# Designing a minibinder against a Planctomycetota ribonuclease

The target is a ribonuclease from Planctomycetota: MPPDLIINVDGGSRGNPGPAATGIIIATPDGIEILTRGEFIGEATNNVAEYRALIDALNRAPDYLRKVAAPELEVRSDSELLVKQMKGEYRIKNAGLKPLAIEAQRLMKAFRKVTFVHIYREANERADKLCNRAMNTRGVVEELD

The starting binder: MTKAERRQRLANLYRKMKRTIRERRREMRERGLEDDPEALAALNRLYDIQGYILVQLLQVIRQ

Computed backbone of the complex, before any changes:
Amino acid sequence: MPPDLIINVDGGSRGNPGPAATGIIIATPDGIEILTRGEFIGEATNNVAEYRALIDALNRAPDYLRKVAAPELEVRSDSELLVKQMKGEYRIKNAGLKPLAIEAQRLMKAFRKVTFVHIYREANERADKLCNRAMNTRGVVEELD
Amino acid sequence: MTKAERRQRLANLYRKMKRTIRERRREMRERGLEDDPEALAALNRLYDIQGYILVQLLQVIRQ
């Protein structure tokens, strides 16, 4: 069974740490875009930005699933670390990431199932573009189809 | 109506609803009504309609 929504997340910074932003895309399994959003988040490391993008997507997804009983998500990320940590395959030792992973796990409880898929950066270019645009404008970017 | 035509119609309705909700939220911010109970109830009705459209769209996609 396909998930109800597929979510692409990307986070990045210019410097590590440095000016940072998130990019998220929430869509149906066949590619109808529900939300496209980039957001400048101030100073952060690359890995913090990746987790902030995940948290942003998990916070917003329930609003679109109000009429879907027991919703299921697939999260796609080009961060192997994030994917393996969220799948429980890697221990989270970093003090800055651990609270973010705990918050993401708490937010996941709103869904019957959240699966994580590692994708290569080339497959995540649209989320990356939102992230870069948010960094350039130091604001929020939302796109309509 | 074919499956593809039904999917496209639902997708178009969904996109229109997205624009309508965004415009309503902008108007609420501009008028200071973000915490107004009547404005919130109206906004929630729009979210309910959007949710029904999404459910129908997901059903067509799974067929």

No experiment stands behind the structures or binding outcomes described here; all are computed predictions.

## Round 1

How does mutating the binder's alanine 11 to tryptophan and arginine 22 to lysine change binding?

It erodes predicted binding, so the starting design remains the baseline. There, Ala11 rests against the target's Ile32, while Arg22 forms a salt bridge with target Glu142 and touches Leu144. The variant cannot be placed reliably, so crowding by tryptophan is only a possible cause.

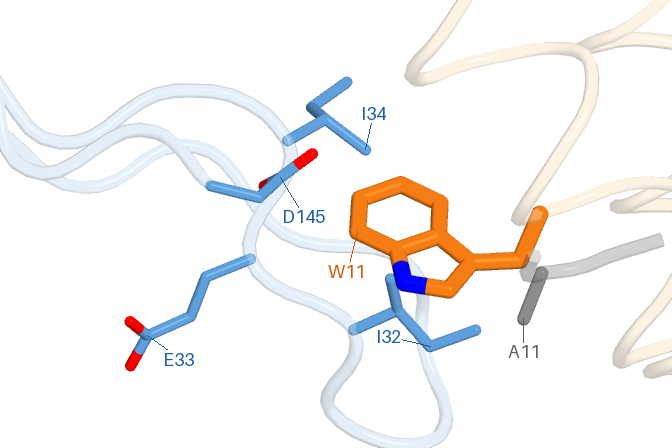
Alanine 11 to tryptophan, with the old side chain gray, the new one orange, and target Ile32, Glu33, Ile34 and Asp145 blue. Dashes in these pictures mark polar contacts in a single prediction; a bond that most other predictions lack is treated as absent in the text.

## Round 2

What is the binding outcome of threonine 2 to serine with isoleucine 61 to histidine?

Predicted binding improves, and both mutations are kept. Ile61 lies against target Thr28 and Asp30; His61 meets Pro29 and Asp30 and hydrogen-bonds to the latter. The binder shifts, trading several contacts and gaining a hydrogen bond from Arg62 to the target's Ala69 backbone. Position 2 makes no lasting contact, so histidine is the likelier contributor.

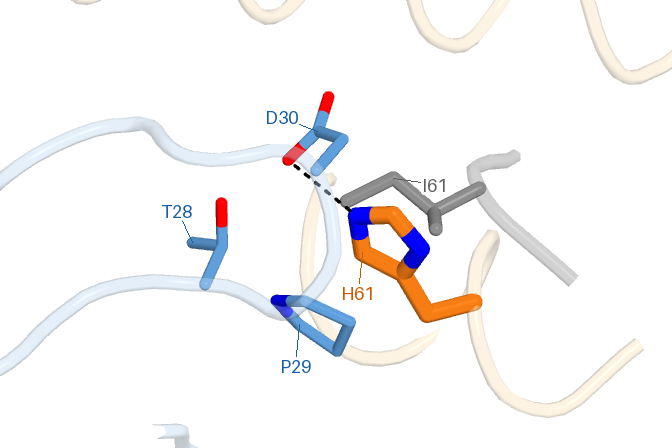
Isoleucine 61 to histidine, beside target Thr28, Pro29 and Asp30.

## Round 3

Is binding increased, decreased or unchanged by alanine 11 to arginine with tyrosine 14 to leucine?

Greatly decreased, in the prediction, and the baseline stands. Both original residues touch the target's Ile32, and the variant has no dependable binding arrangement. Adding a charge and removing a ring may cover this hydrophobic side chain poorly.

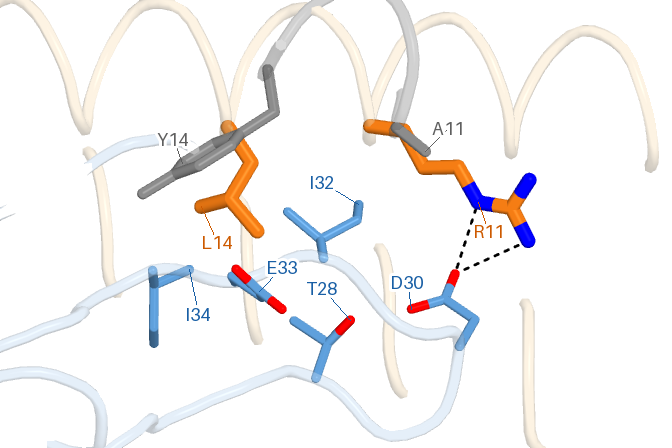
Tyrosine 14 to leucine and alanine 11 to arginine, near target Asp30, Ile32 and Ile34.

## Round 4

True or false: a variant with valine 55 to alanine and histidine 61 to isoleucine binds about as well as the baseline?

False; it is predicted to bind worse and is dropped. Ala55 still touches target Lys67, but Ile61 cannot hydrogen-bond to target Asp30, and Leu58 loses target Val68. This fits a role for histidine, though the smaller residue at 55 may also matter.

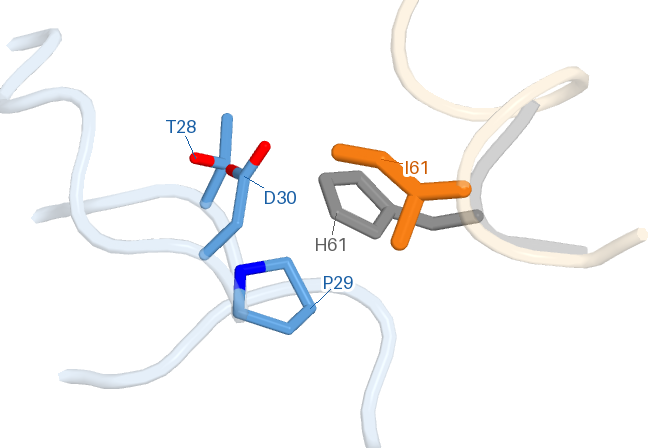
Histidine 61 to isoleucine, beside target Thr28, Pro29 and Asp30.

## Round 5

Is binding gained or reduced with leucine 57 to alanine and leucine 58 to methionine?

Predicted binding is sharply reduced, so both leucines stay. Leu57 grazes target Thr28 and Leu58 sits against target Val68, while the variant's placement is uncertain. The branched leucines may fit better than a short alanine and a flexible methionine.

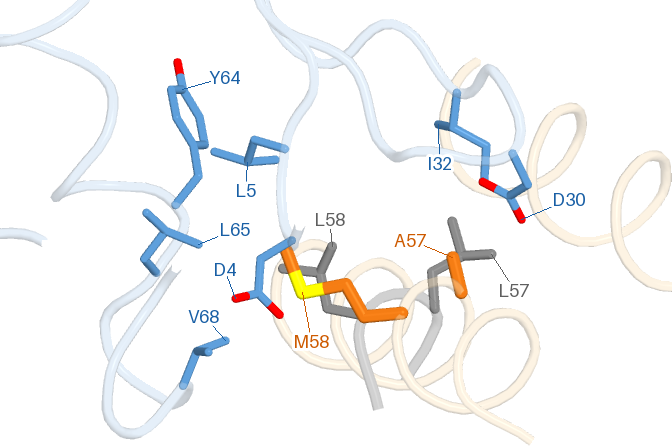
Leucine 58 to methionine and leucine 57 to alanine, near target Leu5, Ile32 and Val68.

## Round 6

Should lysine 18 to arginine, leucine 54 to phenylalanine and leucine 57 to isoleucine prompt concern or optimism?

Concern: binding is predicted to worsen, and the baseline holds. Phe54 trades the target's Ile34 and Tyr64 for Leu5, Thr28, Leu65 and Val68. Arg18 adds a hydrogen bond to the target's Ile34 backbone, and Ile57 meets target Thr28 and Ile32. However, the binder shifts and His61 loses its hydrogen bond, so the new contacts may come at the expense of better ones.

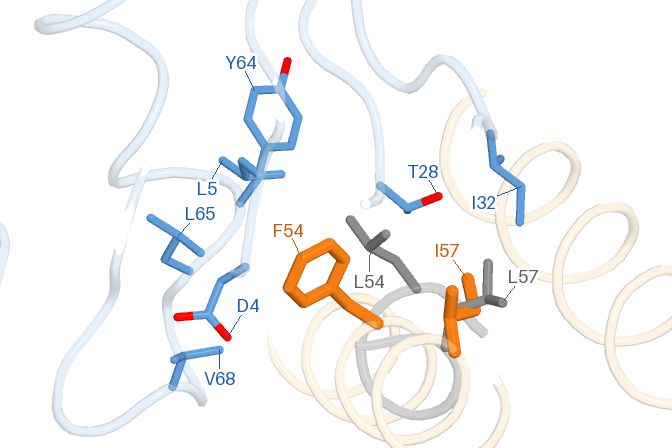
Leucine 54 to phenylalanine and leucine 57 to isoleucine, among target Leu5, Thr28, Ile32 and Tyr64.

## Round 7

How do alanine 11 to glycine, glutamine 50 to lysine and glutamine 59 to leucine change binding?

They boost predicted binding and join the baseline. Gly11 eases off target Ile32, which Leu57 now reaches. Leu59 brushes target Lys67, and position 50 still has no steady partner. These small changes do not clearly explain the gain.

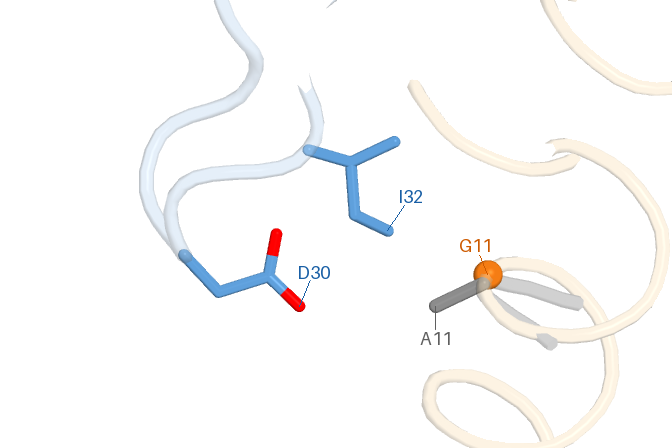
Alanine 11 to glycine, near target Asp30 and Ile32.

## Round 8

How would you characterise binding after glutamate 5 to glutamine, tyrosine 14 to phenylalanine and leucine 40 to isoleucine?

Predicted binding is essentially unchanged, and the mutations are not kept. Phe14 retains target Ile32 and adds Ile34, while positions 5 and 40 stay off the interface. The tyrosine hydroxyl therefore seems dispensable.

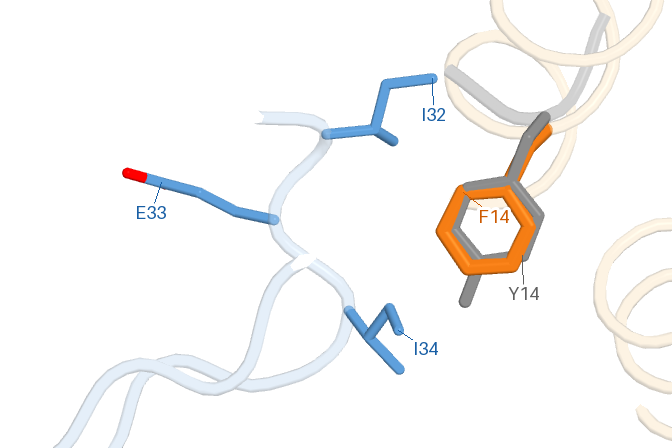
Tyrosine 14 to phenylalanine, beside target Ile32, Glu33 and Ile34.

## Round 9

Do leucine 58 to glutamine and leucine 59 to lysine increase binding, decrease it or leave it unchanged?

They decrease predicted binding greatly and are discarded. Leu58 contacts target Val68 and Leu59 skims target Lys67; no reliable complex emerges for the variant. Glutamine plausibly suits the hydrophobic patch poorly, and the new lysine may repel the target's lysine.

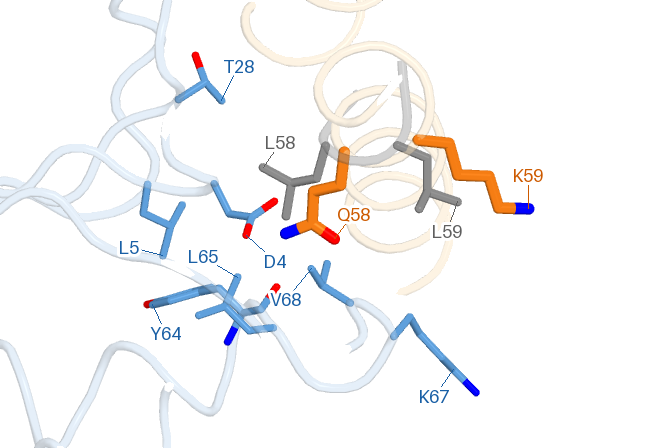
Leucine 58 to glutamine and leucine 59 to lysine, overlaid on the baseline's pose near target Leu5, Lys67 and Val68.

## Round 10

True or false: tyrosine 14 to histidine with histidine 61 to leucine leaves binding about equal to the baseline's?

False; modelled binding is far worse, and the baseline stays. Tyr14 covers target Ile32 and His61 hydrogen-bonds to target Asp30. The variant's contacts are uncertain, but histidine probably offers less hydrophobic cover at 14, and leucine's side chain cannot form that bond.

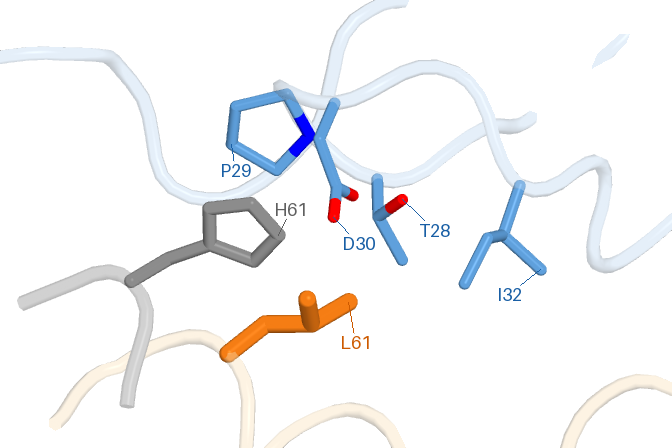
Histidine 61 to leucine, beside target Thr28, Pro29 and Asp30.

## Round 11

Is binding gained or reduced with leucine 54 to tryptophan, leucine 58 to phenylalanine and arginine 62 to phenylalanine?

It is predicted to fall steeply, and none is kept. The leucines contact target Ile34, Tyr64 and Val68, while Arg62 pairs with target Asp4 and hydrogen-bonds to the backbone of Ala69 and Ala70. The variant finds no convincing fit, perhaps because three aromatic side chains overfill the site while removing those polar links.

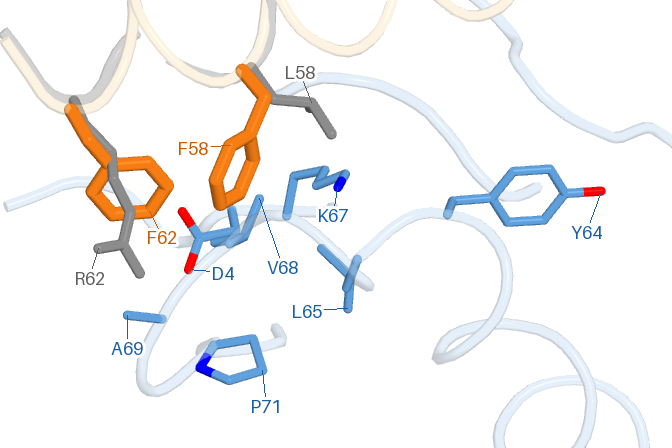
Arginine 62 to phenylalanine and leucine 58 to phenylalanine, overlaid on the baseline's pose near target Asp4, Val68 and Ala69.

## Round 12

Should tyrosine 14 to phenylalanine, leucine 54 to tyrosine, leucine 57 to methionine and arginine 62 to glycine prompt concern or optimism?

Concern: binding is expected to worsen greatly, so the baseline remains. The variant cannot be positioned with confidence. Since Phe14 is tolerated in round 8, suspicion falls on altered packing against target Ile34, Tyr64 and Ile32 at positions 54 and 57, or on glycine's inability to pair with target Asp4.

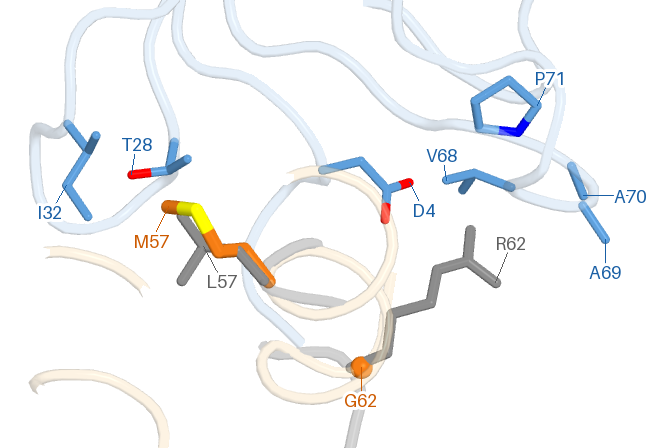
Arginine 62 to glycine and leucine 57 to methionine, overlaid on the baseline's pose near target Asp4, Ile32 and Ala69.

## Round 13

How do leucine 57 to phenylalanine and arginine 62 to lysine change binding?

They erode predicted binding severely and are dropped. Phe57 adds target Thr28 and Asp30 to its Ile32 contact, but His61 loses its packing against Asp30. Lys62 keeps the salt bridge to target Asp4, yet loses both backbone hydrogen bonds and sits near the target's positive Arg112. Charge alone may not replace arginine, though the ring at 57 could share the blame.

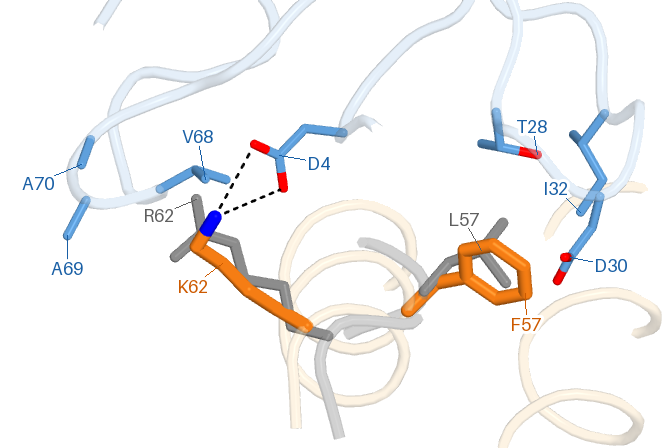
Arginine 62 to lysine and leucine 57 to phenylalanine, near target Asp4, Asp30, Ala69 and Ala70.

## Round 14

What is the binding outcome of arginine 7 to isoleucine, asparagine 12 to alanine, tyrosine 47 to lysine and tyrosine 52 to glutamate?

Predicted binding improves, and all four carry forward. Ile7 settles against target Asp30, which Arg7 only grazes; Lys47 just reaches target Asp145; positions 12 and 52 remain unengaged. The binder's Ile21, Arg22 and Arg25 gain contacts with the target's acidic tail, Glu143 to Asp145. That may explain the gain, but no single mutation can claim it.

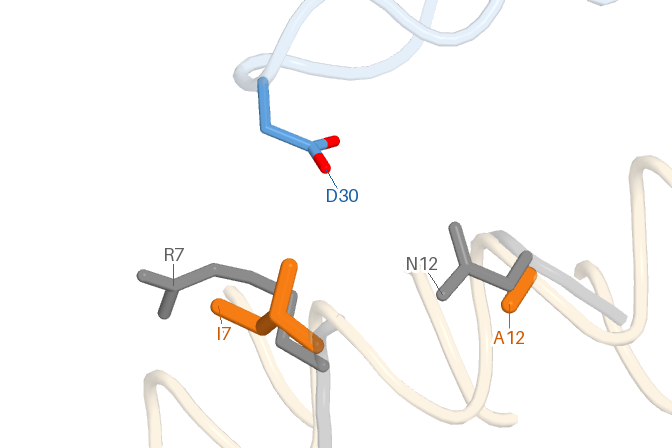
Arginine 7 to isoleucine and asparagine 12 to alanine, with target Asp30.

## Round 15

Is binding increased, decreased or unchanged by arginine 15 to glutamate with lysine 47 to arginine?

Increased, according to the prediction, making this the new baseline. Position 15 touches target Ile32 either way. The longer Arg47 forms a salt bridge with target Asp145, which Lys18 now also contacts, although Arg25 loses a hydrogen bond to its backbone. Better charge pairing at the tail may contribute.

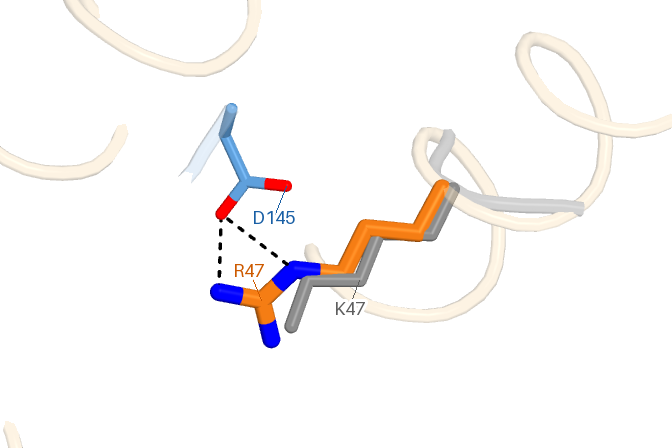
Lysine 47 to arginine, beside target Asp145.

## Round 16

True or false: a variant with arginine 47 to lysine and valine 60 to alanine binds about as well as the baseline?

True, in the prediction, and the baseline is retained. Lys47 loses target Asp145, Ile7 loses target Asp30, and position 60 has no steady contact either way. The salt bridge from 47 thus seems inessential, which cautions against crediting round 15 to arginine alone.

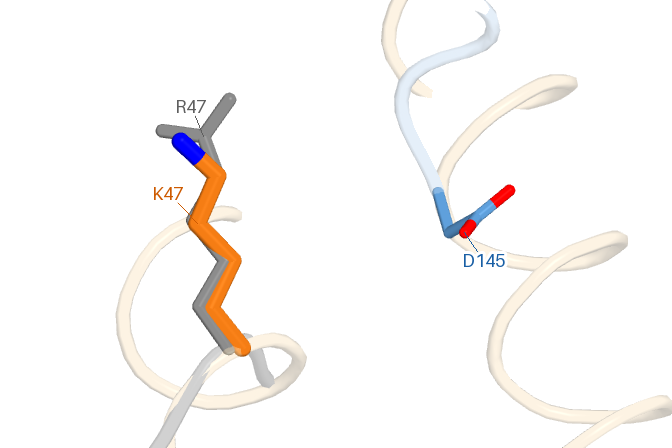
Arginine 47 to lysine, with target Asp145.

## Round 17

Is binding gained or reduced with arginine 22 to tyrosine and leucine 54 to valine?

Computed binding is greatly reduced, and neither is kept. Tyr22 gives up a salt bridge to target Glu143 and a hydrogen bond to the Asp145 backbone. The shorter Val54 keeps target Ile34 but misses Tyr64, and Lys18 loses target Glu33 and Asp145. Polar and hydrophobic losses may both contribute.

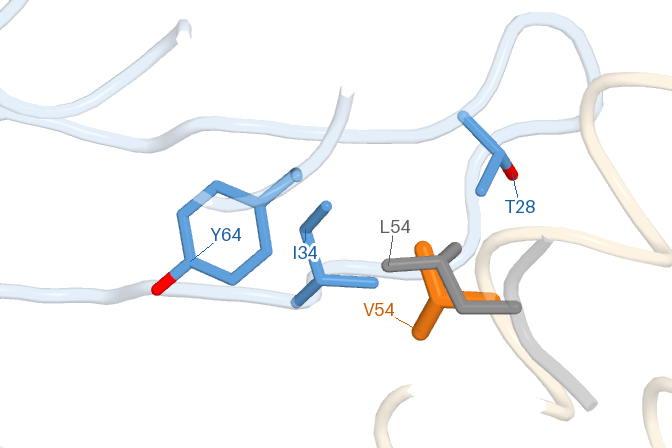
Leucine 54 to valine, near target Thr28, Ile34 and Tyr64.

## Round 18

Should leucine 54 to tryptophan with leucine 58 to asparagine prompt concern or optimism?

Concern: predicted binding is far weaker, and the baseline holds. Leu54 lies against target Ile34 and Tyr64, and Leu58 now nestles among target Leu5, Thr28 and Val68. The variant has no trustworthy placement, but excess bulk at 54 and polarity at 58 are plausible causes.

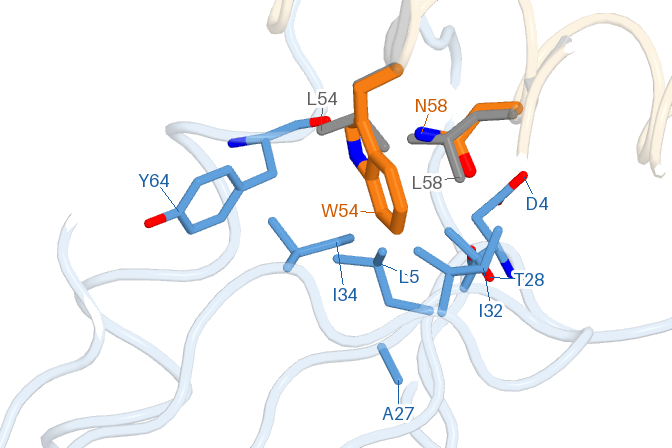
Leucine 58 to asparagine and leucine 54 to tryptophan, overlaid on the baseline's pose near target Leu5, Thr28, Ile34 and Tyr64.

## Round 19

How do isoleucine 7 to arginine, glycine 11 to alanine, glutamate 15 to arginine and histidine 61 to isoleucine change binding?

They erode predicted binding and are not kept. Arg7 forms a salt bridge with target Asp30, but Ile61 lacks the hydrogen bond to it, and Ala11 and Arg15 only brush target Ile32. The result echoes round 4, though it does not isolate position 61.

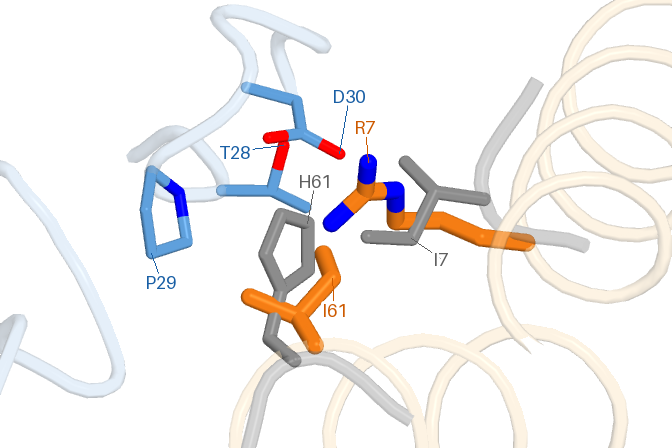
Histidine 61 to isoleucine and isoleucine 7 to arginine, near target Thr28, Pro29 and Asp30.

## What this target wants from a binder

The best design, predicted to bind far better than the start, combines the mutations of rounds 2, 7, 14 and 15: MSKAERIQRLGALYEKMKRTIRERRREMRERGLEDDPEALAALNRLRDIKGEILVQLLLVHRQ

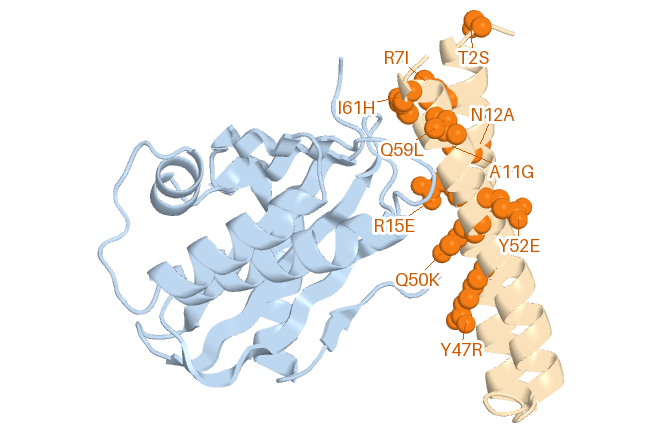
The final complex, with the target pale blue, the binder pale orange and side chains that differ from the start as orange spheres.

The predictions favor leucines at binder positions 54 and 58, against the largely hydrophobic patch of target Leu5, Thr28, Ile34, Tyr64 and Val68, with Leu57 alongside. Nearby, they favor His61 for its hydrogen bond to target Asp30, and Arg62 for its links to target Asp4 and the Ala69 and Ala70 backbone.

Over the target's Ile32, they favor tyrosine or phenylalanine at binder position 14 and a small residue at 11. The target's acidic tail is met by the binder's basic Lys18, Arg22, Arg25, Arg47 and Lys50, with lysine apparently serving about as well at 47.

The predictions disfavor aromatic or shorter residues at 54, polar ones at 58, bulky ones at 11, and replacing Arg22, His61 or Arg62. Because every round changes several residues together, each of these preferences is an inference.